# Recognition of Protein ApaG by a Nanobody

An isoleucine on a loop of Protein ApaG offered a hydrophobic foothold beside a site built largely from β-strands. The starting design, a 124-residue nanobody, packed against this residue, hydrogen-bonded to its backbone and spread across the neighbouring strands.

Target sequence: MYRALTRDIEVTVEPYYLEEQSDPDDSRYVWGYRIVISNHSEIAVRLMTRYWHITDENGQVDEVSGPGVIGEQPLLNPGDTYEYSSGCPLDTPSGVMFGHYSMEAEDGETFNVAIPAFSLDSPGLVRTLN

Starting nanobody: QVQLVESGGGLVQPGGSLRLSCAASGFIFIIYAMNWVRQPPGKGLEWVSGIGGLDGKTTYADSVEGRFTIIRDNDKKMVYLQMTSLKTEDTAVYYCAREALHSSSRSVFGLDVEGQGTQVTVSS

Co-folded model of the target and the binder:
Amino acid sequence: MYRALTRDIEVTVEPYYLEEQSDPDDSRYVWGYRIVISNHSEIAVRLMTRYWHITDENGQVDEVSGPGVIGEQPLLNPGDTYEYSSGCPLDTPSGVMFGHYSMEAEDGETFNVAIPAFSLDSPGLVRTLN
Amino acid sequence: QVQLVESGGGLVQPGGSLRLSCAASGFIFIIYAMNWVRQPPGKGLEWVSGIGGLDGKTTYADSVEGRFTIIRDNDKKMVYLQMTSLKTEDTAVYYCAREALHSSSRSVFGLDVEGQGTQVTVSS
Repeated sequence: MYRALTRDIEVTVEPYYLEEQSDPDDSRYVWGYRIVISNHSEIAVRLMTRYWHITDENGQVDEVSGPGVIGEQPLLNPGDTYEYSSGCPLDTPSGVMFGHYSMEAEDGETFNVAIPAFSLDSPGLVRTLN
Repeated sequence: QVQLVESGGGLVQPGGSLRLSCAASGFIFIIYAMNWVRQPPGKGLEWVSGIGGLDGKTTYADSVEGRFTIIRDNDKKMVYLQMTSLKTEDTAVYYCAREALHSSSRSVFGLDVEGQGTQVTVSS
């Protein structure tokens, strides 16, 4: 479980390896991740955009940005939580993801809420055979 | 190669119903959120609906909520849009779009729009 807190907006990430979707012999490694966003502040915020930075073992970087999550720009009132899941394929057995959500407060102010950096790790990493 | 093939469009009267289909191939379907977007005559792309892969969470634009239903079949790698109570304003080319998990020069607004689309025309 990975966690970040920005202006009392909490983001947690639970990554998990998808063995049935992966094929290491074909350099295919797939993870899901569950995101929970919790508004512990006293103001309402709306999730406007997302940004992801994804790095594999070879240093290859992919970036994703776009409006909302799953096509939605959810409004989070004080005390609300919002949960969703997505996935990430890599050509390598590990990698790192991080990013942010751009939020709009009820007064029109925008600010970024951090997505904690988290590892994508595959089980059975072959370090034991050296 | 990512491929998205839309079908099921046609001419329908206001108040009618239509079901669009999207056949997907060339990627690990279950981890991508899938979306419908549309392009009305003379206008830009407009997001319609989305559905999450792993969580099955559905979302709708206000203009279609209660009238349209997005459905996915992970075994067949299909996405559907069941449209009811159609209005002339729903006239557009409809595209199936994949949520982009990796950015590239081909991504637009975080969605990969790859297909030719399917025409929906609502007129009396």

Residues are numbered sequentially along each chain, not by an antibody scheme. All structures and changes in binding described here were computed rather than measured. Each mutant was made from, and compared with, the best design up to that point, called the current lead.

## 1. L101I

Predicted affinity for the target improved slightly after L101I. Binder Leu101 had only grazed the target's Ile54, Val64 and the stretch from Ser86 to Pro89, and isoleucine made similarly light contact while also reaching Asp62. Nearby, binder Ser103 gained hydrogen bonds to target Asp62, so the β-branched side chain may have helped by settling its loop. The mutant became the current lead.

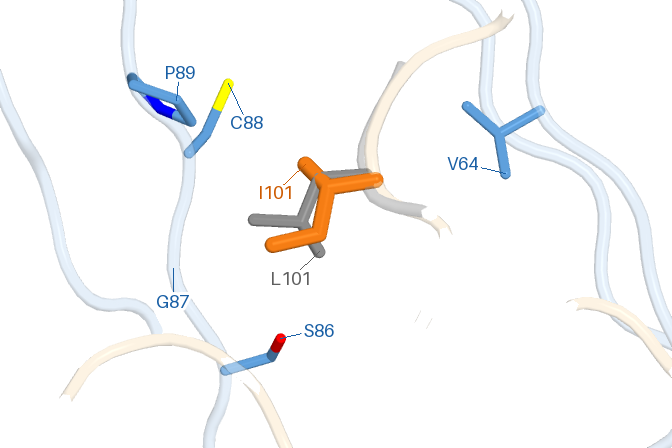
L101I, with the old side chain in gray, the new one in orange, and target Val64 and Ser86 through Pro89 in blue. Only one of the repeated predictions is pictured each time, with dashes for its possible hydrogen bonds; a bond that most other predictions lack is treated as absent in the text.

## 2. D55L + F109L

The D55L + F109L variant's modelled affinity rose above that of the current lead. Binder Asp55 had hydrogen-bonded to the backbone of target Ser85; leucine gave up that bond and lay along Glu83, Tyr84 and Ser85 of the same strand. At binder position 109, the smaller leucine loosened a contact with target Pro67. Broader packing on the strand was a plausible source of the gain, although this pair could not separate the two effects. Both substitutions were carried forward.

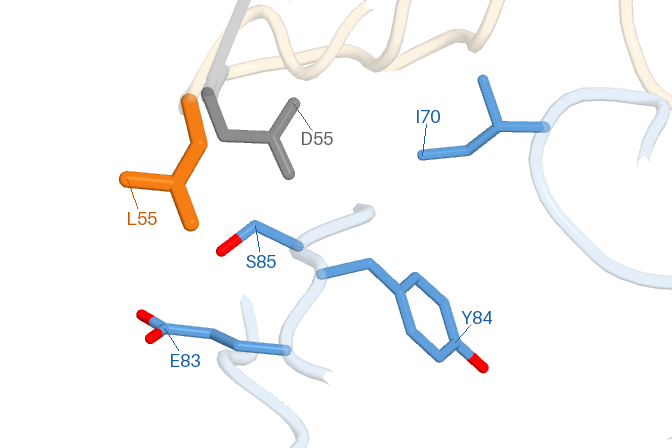
D55L beside target Ile70, Glu83, Tyr84 and Ser85.

## 3. I28E + L55Y

Computed binding deteriorated sharply after I28E + L55Y. Binder Glu28 formed a salt bridge with target Arg28 and met Val30, but lost the isoleucine's contact with target Gln21. Binder Tyr55 merely brushed the strand against which leucine had rested. The new charge pair apparently could not make up for the lost packing, though neither substitution could be blamed alone. Both were discarded.

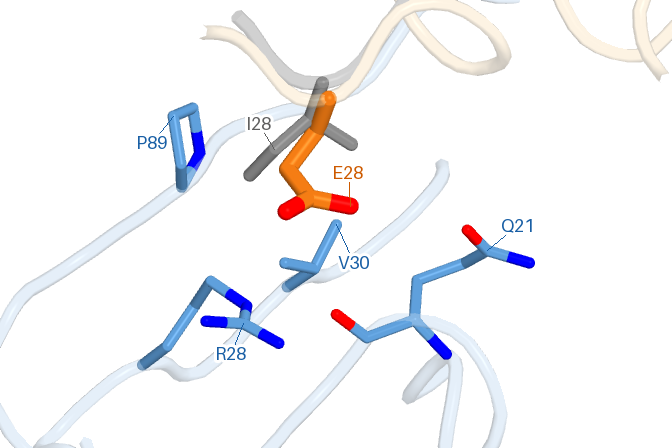
I28E among target Gln21, Arg28, Val30 and Pro89.

## 4. L54I

Swapping in L54I was predicted to leave the nanobody about an equally good binder. The side chain kept its contact with target Ser85 and exchanged Ser86 for Tyr16. Hydrogen bonds appeared elsewhere to the backbones of target Gly71 and Gly87, while binder His102 lost its bond to target Asp62. These changes may have roughly cancelled, and the current lead retained Leu54.

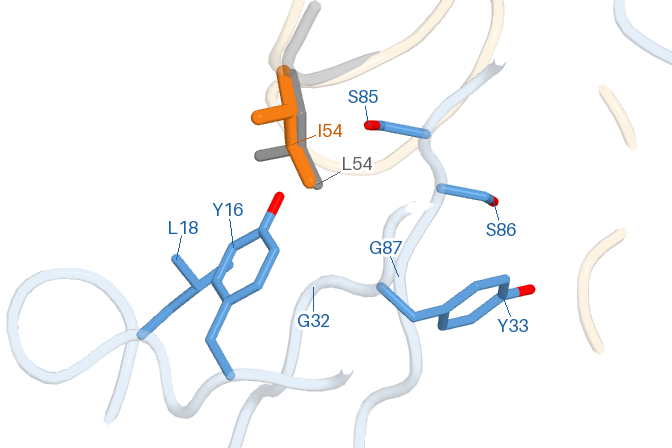
L54I with surrounding target residues, including Tyr16, Leu18, Ser85 and Ser86.

## 5. K57Y + G110Q

Predicted affinity was greatly reduced after K57Y + G110Q. Binder Lys57 had rested against target Ile70 and Tyr82, while binder Gly110 lay just within reach of target Arg50, Gly66 and Pro67. The mutant could not be placed reliably on the target, so no new contacts explained the loss. Either a rigid ring replacing a flexible lysine or added bulk at a glycine might have disturbed the fit. Neither substitution was kept.

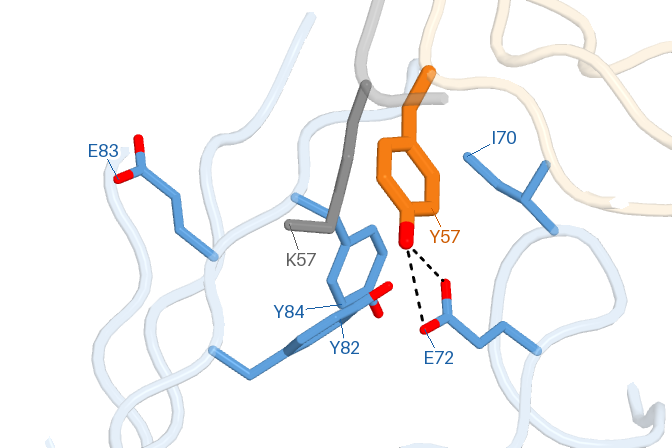
K57Y near target Ile70, Glu72, Tyr82, Glu83 and Tyr84.

## 6. G52E

The G52E variant's computed affinity edged above that of the current lead. Binder Gly52 had scarcely reached target Ile70. Glutamate packed against target Ile70, Tyr84 and Ser85 and hydrogen-bonded to the Ser85 backbone. It seemed to fill a space between loop and strand, restoring the kind of backbone bond that binder Asp55 had once supplied. This mutant became the current lead.

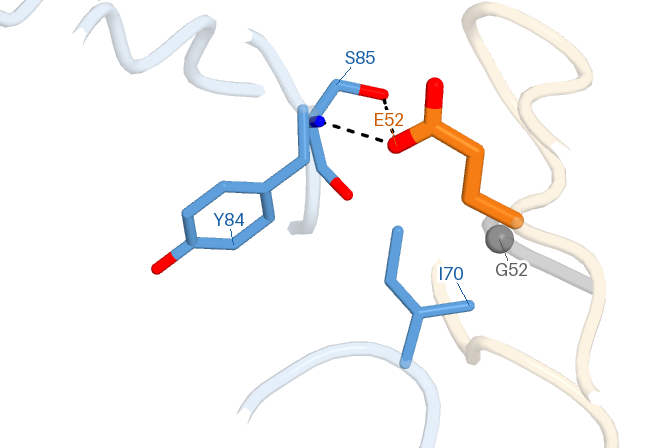
G52E with target Ile70, Tyr84 and Ser85.

## 7. L54N + E99Q

Modelled binding deteriorated severely after L54N + E99Q. Binder Leu54 had lain against target Ser85, and binder Glu99 had packed against target Arg50 while hydrogen-bonding to the Ile70 backbone. No dependable bound structure emerged for the mutant. The pair removed both a nonpolar contact and a negative charge next to an arginine, and either could have mattered. The current lead stood.

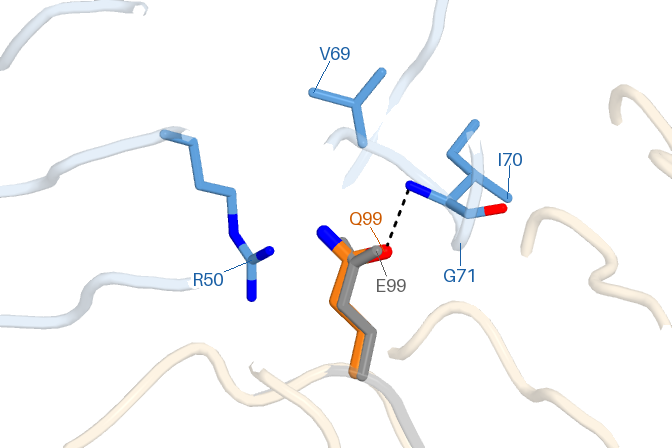
E99Q near target Arg50, Val69, Ile70 and Gly71.

## 8. L55D

Swapping in L55D was predicted to make the nanobody a far weaker binder. Leucine had by now spanned target Arg34, Glu83, Tyr84 and Ser85, whereas aspartate offered only a hydrogen bond to Ser85. Binder Lys57 found new polar partners, but binder Ile28 and Trp47 lost packing.

This isolated reversion supported the value of leucine at position 55. The penalty may also have reflected repulsion, since the carboxylate returned near target Glu83 and the newly added binder Glu52. Leucine was retained.

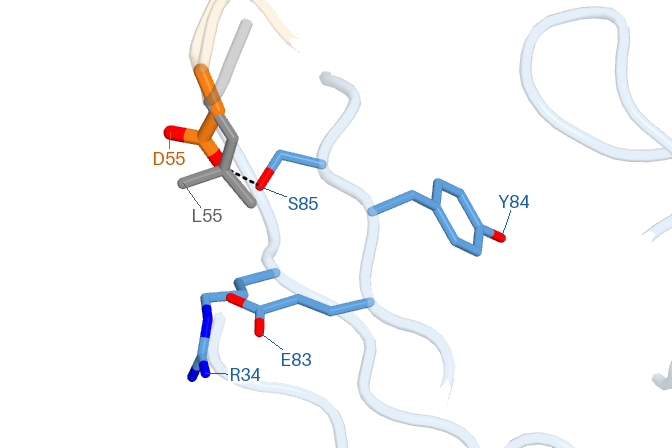
L55D beside target Arg34, Glu83, Tyr84 and Ser85.

## 9. A100P

Predicted affinity improved after A100P. Alanine and proline both hydrogen-bonded through their backbone to target Arg50. Binder Ile101 gained packing against target Pro89, while the backbone of binder Gly110 lost a bond to target Arg50. These small shifts did not clearly explain the gain; proline restricts backbone rotation and may have held the loop in a suitable shape. The substitution joined the current lead.

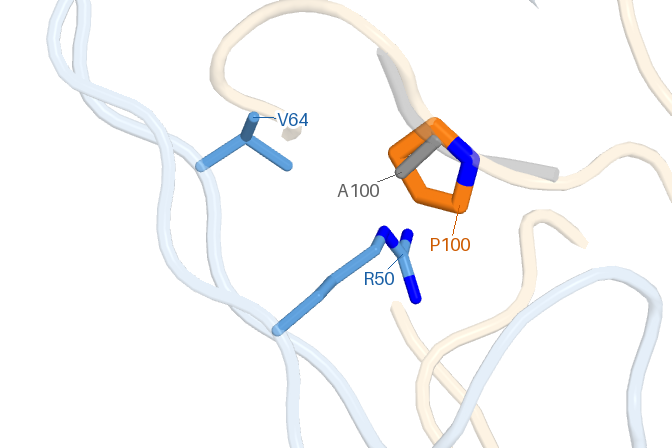
A100P with target Arg50 and Val64.

## 10. T59N

The T59N variant's modelled affinity sank below that of the current lead. Asparagine preserved the threonine's contacts with target Ile70 and Glu72 and added hydrogen bonds to Glu72 and Tyr82. However, binder Lys57 lost its bond to the backbone of target Glu83. That loss, or the cost of stripping water from an amide, may have outweighed the added bonds. Threonine stayed.

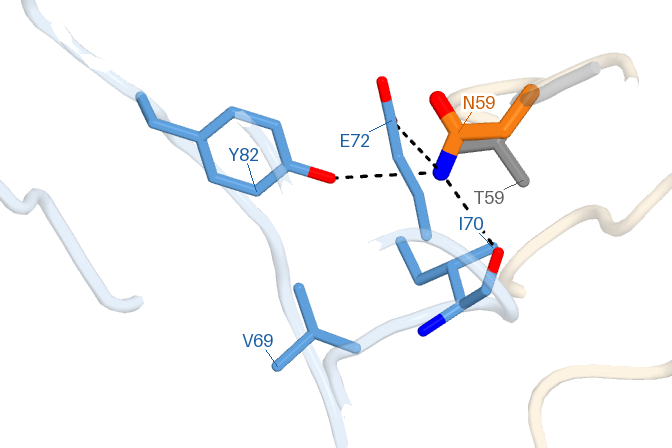
T59N among target Val69, Ile70, Glu72 and Tyr82.

## 11. I31M

Computed binding deteriorated greatly after I31M. Binder Ile31 had nestled against target Val30, Gly87 and Pro89, but with methionine the arrangement of the complex became uncertain. Because both side chains are hydrophobic, the result suggested that this patch needed the compact, branched shape of isoleucine. The mutant was set aside.

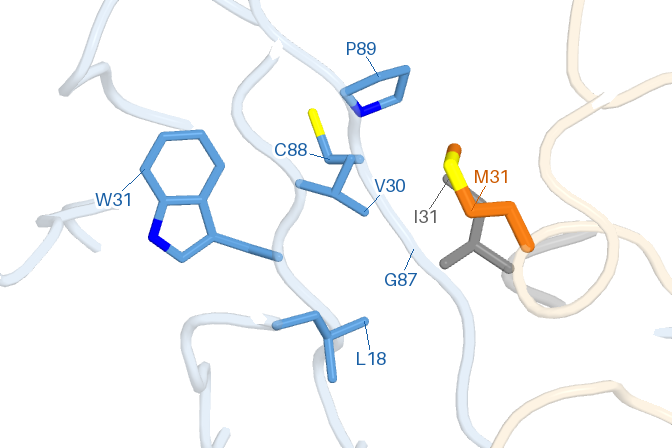
I31M with nearby target residues, including Val30, Gly87 and Pro89.

## 12. E52Q

Swapping in E52Q gave a much weaker predicted binder. Glutamine touched target Ile70 and Tyr84 but lost the glutamate's packing and backbone hydrogen bond at Ser85. Binder Leu55 also lost contact with target Glu83, and binder Lys57 with target Ile70 and Tyr82. The two side chains are close in size, so the carboxylate itself probably helped organize this cluster. Glutamate was kept.

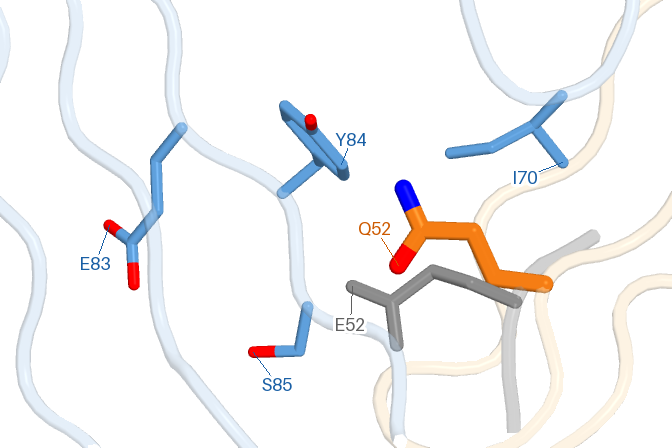
E52Q beside target Ile70, Glu83, Tyr84 and Ser85.

## 13. K57Y

Predicted affinity was reduced after K57Y alone. Lysine had stretched across target Ile70, Tyr82, Glu83 and Tyr84, bonding to the Glu83 backbone. Tyrosine reached only Glu83 and Tyr84 and bonded to the glutamate's side chain instead. Despite gains elsewhere, the ring seemed a poorer bridge between loop and strand, and it was not adopted. The loss was milder than in mutant 5, hinting that G110Q had added harm there, although the current lead had since changed.

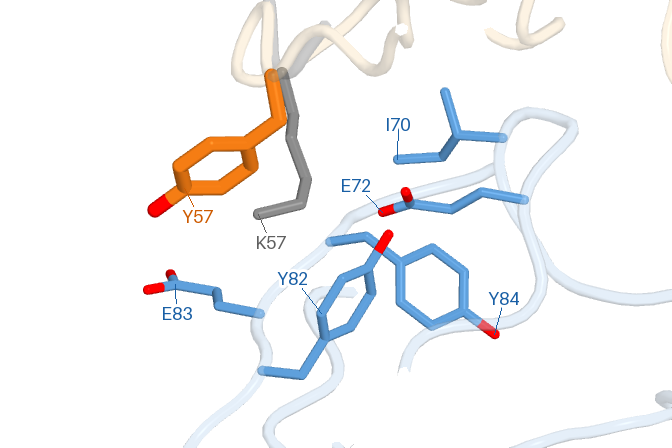
K57Y with target Ile70, Glu72 and Tyr82 through Tyr84.

## 14. L55D + K57R

The L55D + K57R variant's computed affinity fell far below that of the current lead. Binder Asp55 contacted only target Ser85, and binder Glu52 lost its hold on that residue. Binder Arg57 formed a salt bridge with target Glu72 and a hydrogen bond with Tyr82, but left Ile70, Glu83 and Tyr84. Since L55D alone had already been very damaging, the effect of arginine remained unresolved. Neither substitution was kept.

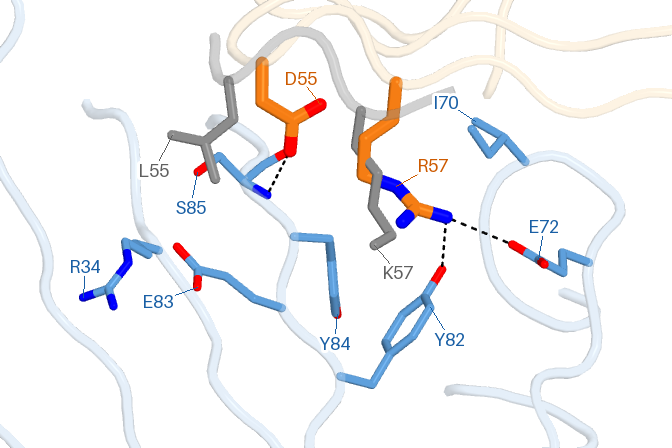
L55D and K57R among target Arg34, Ile70, Glu72 and Tyr82 through Ser85.

## The resulting design

The best design was mutant 9, which carried G52E + D55L + A100P + L101I + F109L and was predicted to bind far better than the starting nanobody.

Final sequence: QVQLVESGGGLVQPGGSLRLSCAASGFIFIIYAMNWVRQPPGKGLEWVSGIEGLLGKTTYADSVEGRFTIIRDNDKKMVYLQMTSLKTEDTAVYYCAREPIHSSSRSVLGLDVEGQGTQVTVSS

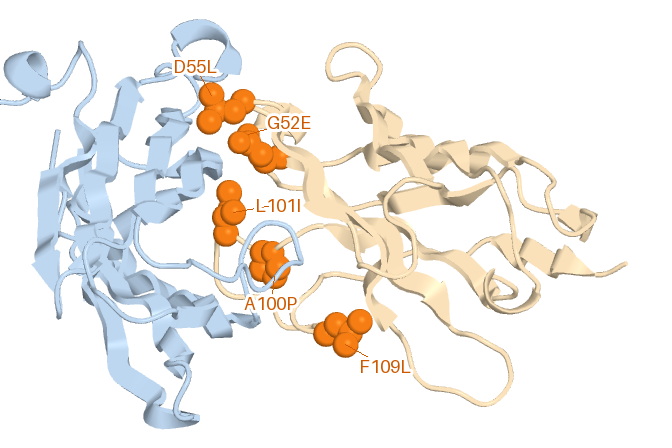
The whole final complex, with the target in pale blue, the binder in pale orange and the side chains that differ from the start as orange spheres.

## What ApaG asked of a binder

The predictions favored a binder that gripped the target's Ile70 loop and its Tyr82 to Ser85 strand together. On the binder, this meant glutamate at 52 to bond with the strand's backbone, leucine at 55 to lie along it, a long, flexible lysine at 57 to span both elements, and a small threonine at 59 against the loop. Position 54 accepted leucine or isoleucine.

Elsewhere, the models favored a branched isoleucine at binder position 31 against target Val30, Gly87 and Pro89, proline at 100 and, slightly, isoleucine at 101. Binder Ile28 and Glu99 also formed part of the interface, but were changed only alongside other residues, so their separate importance remained uncertain.

The substitutions to avoid, by these predictions, were above all aspartate at 55, glutamine at 52 and methionine at 31, followed by tyrosine at 57 and asparagine at 59. New salt bridges and hydrogen bonds repeatedly failed to improve predicted binding when they came at the expense of broad packing or a bond to the target's backbone.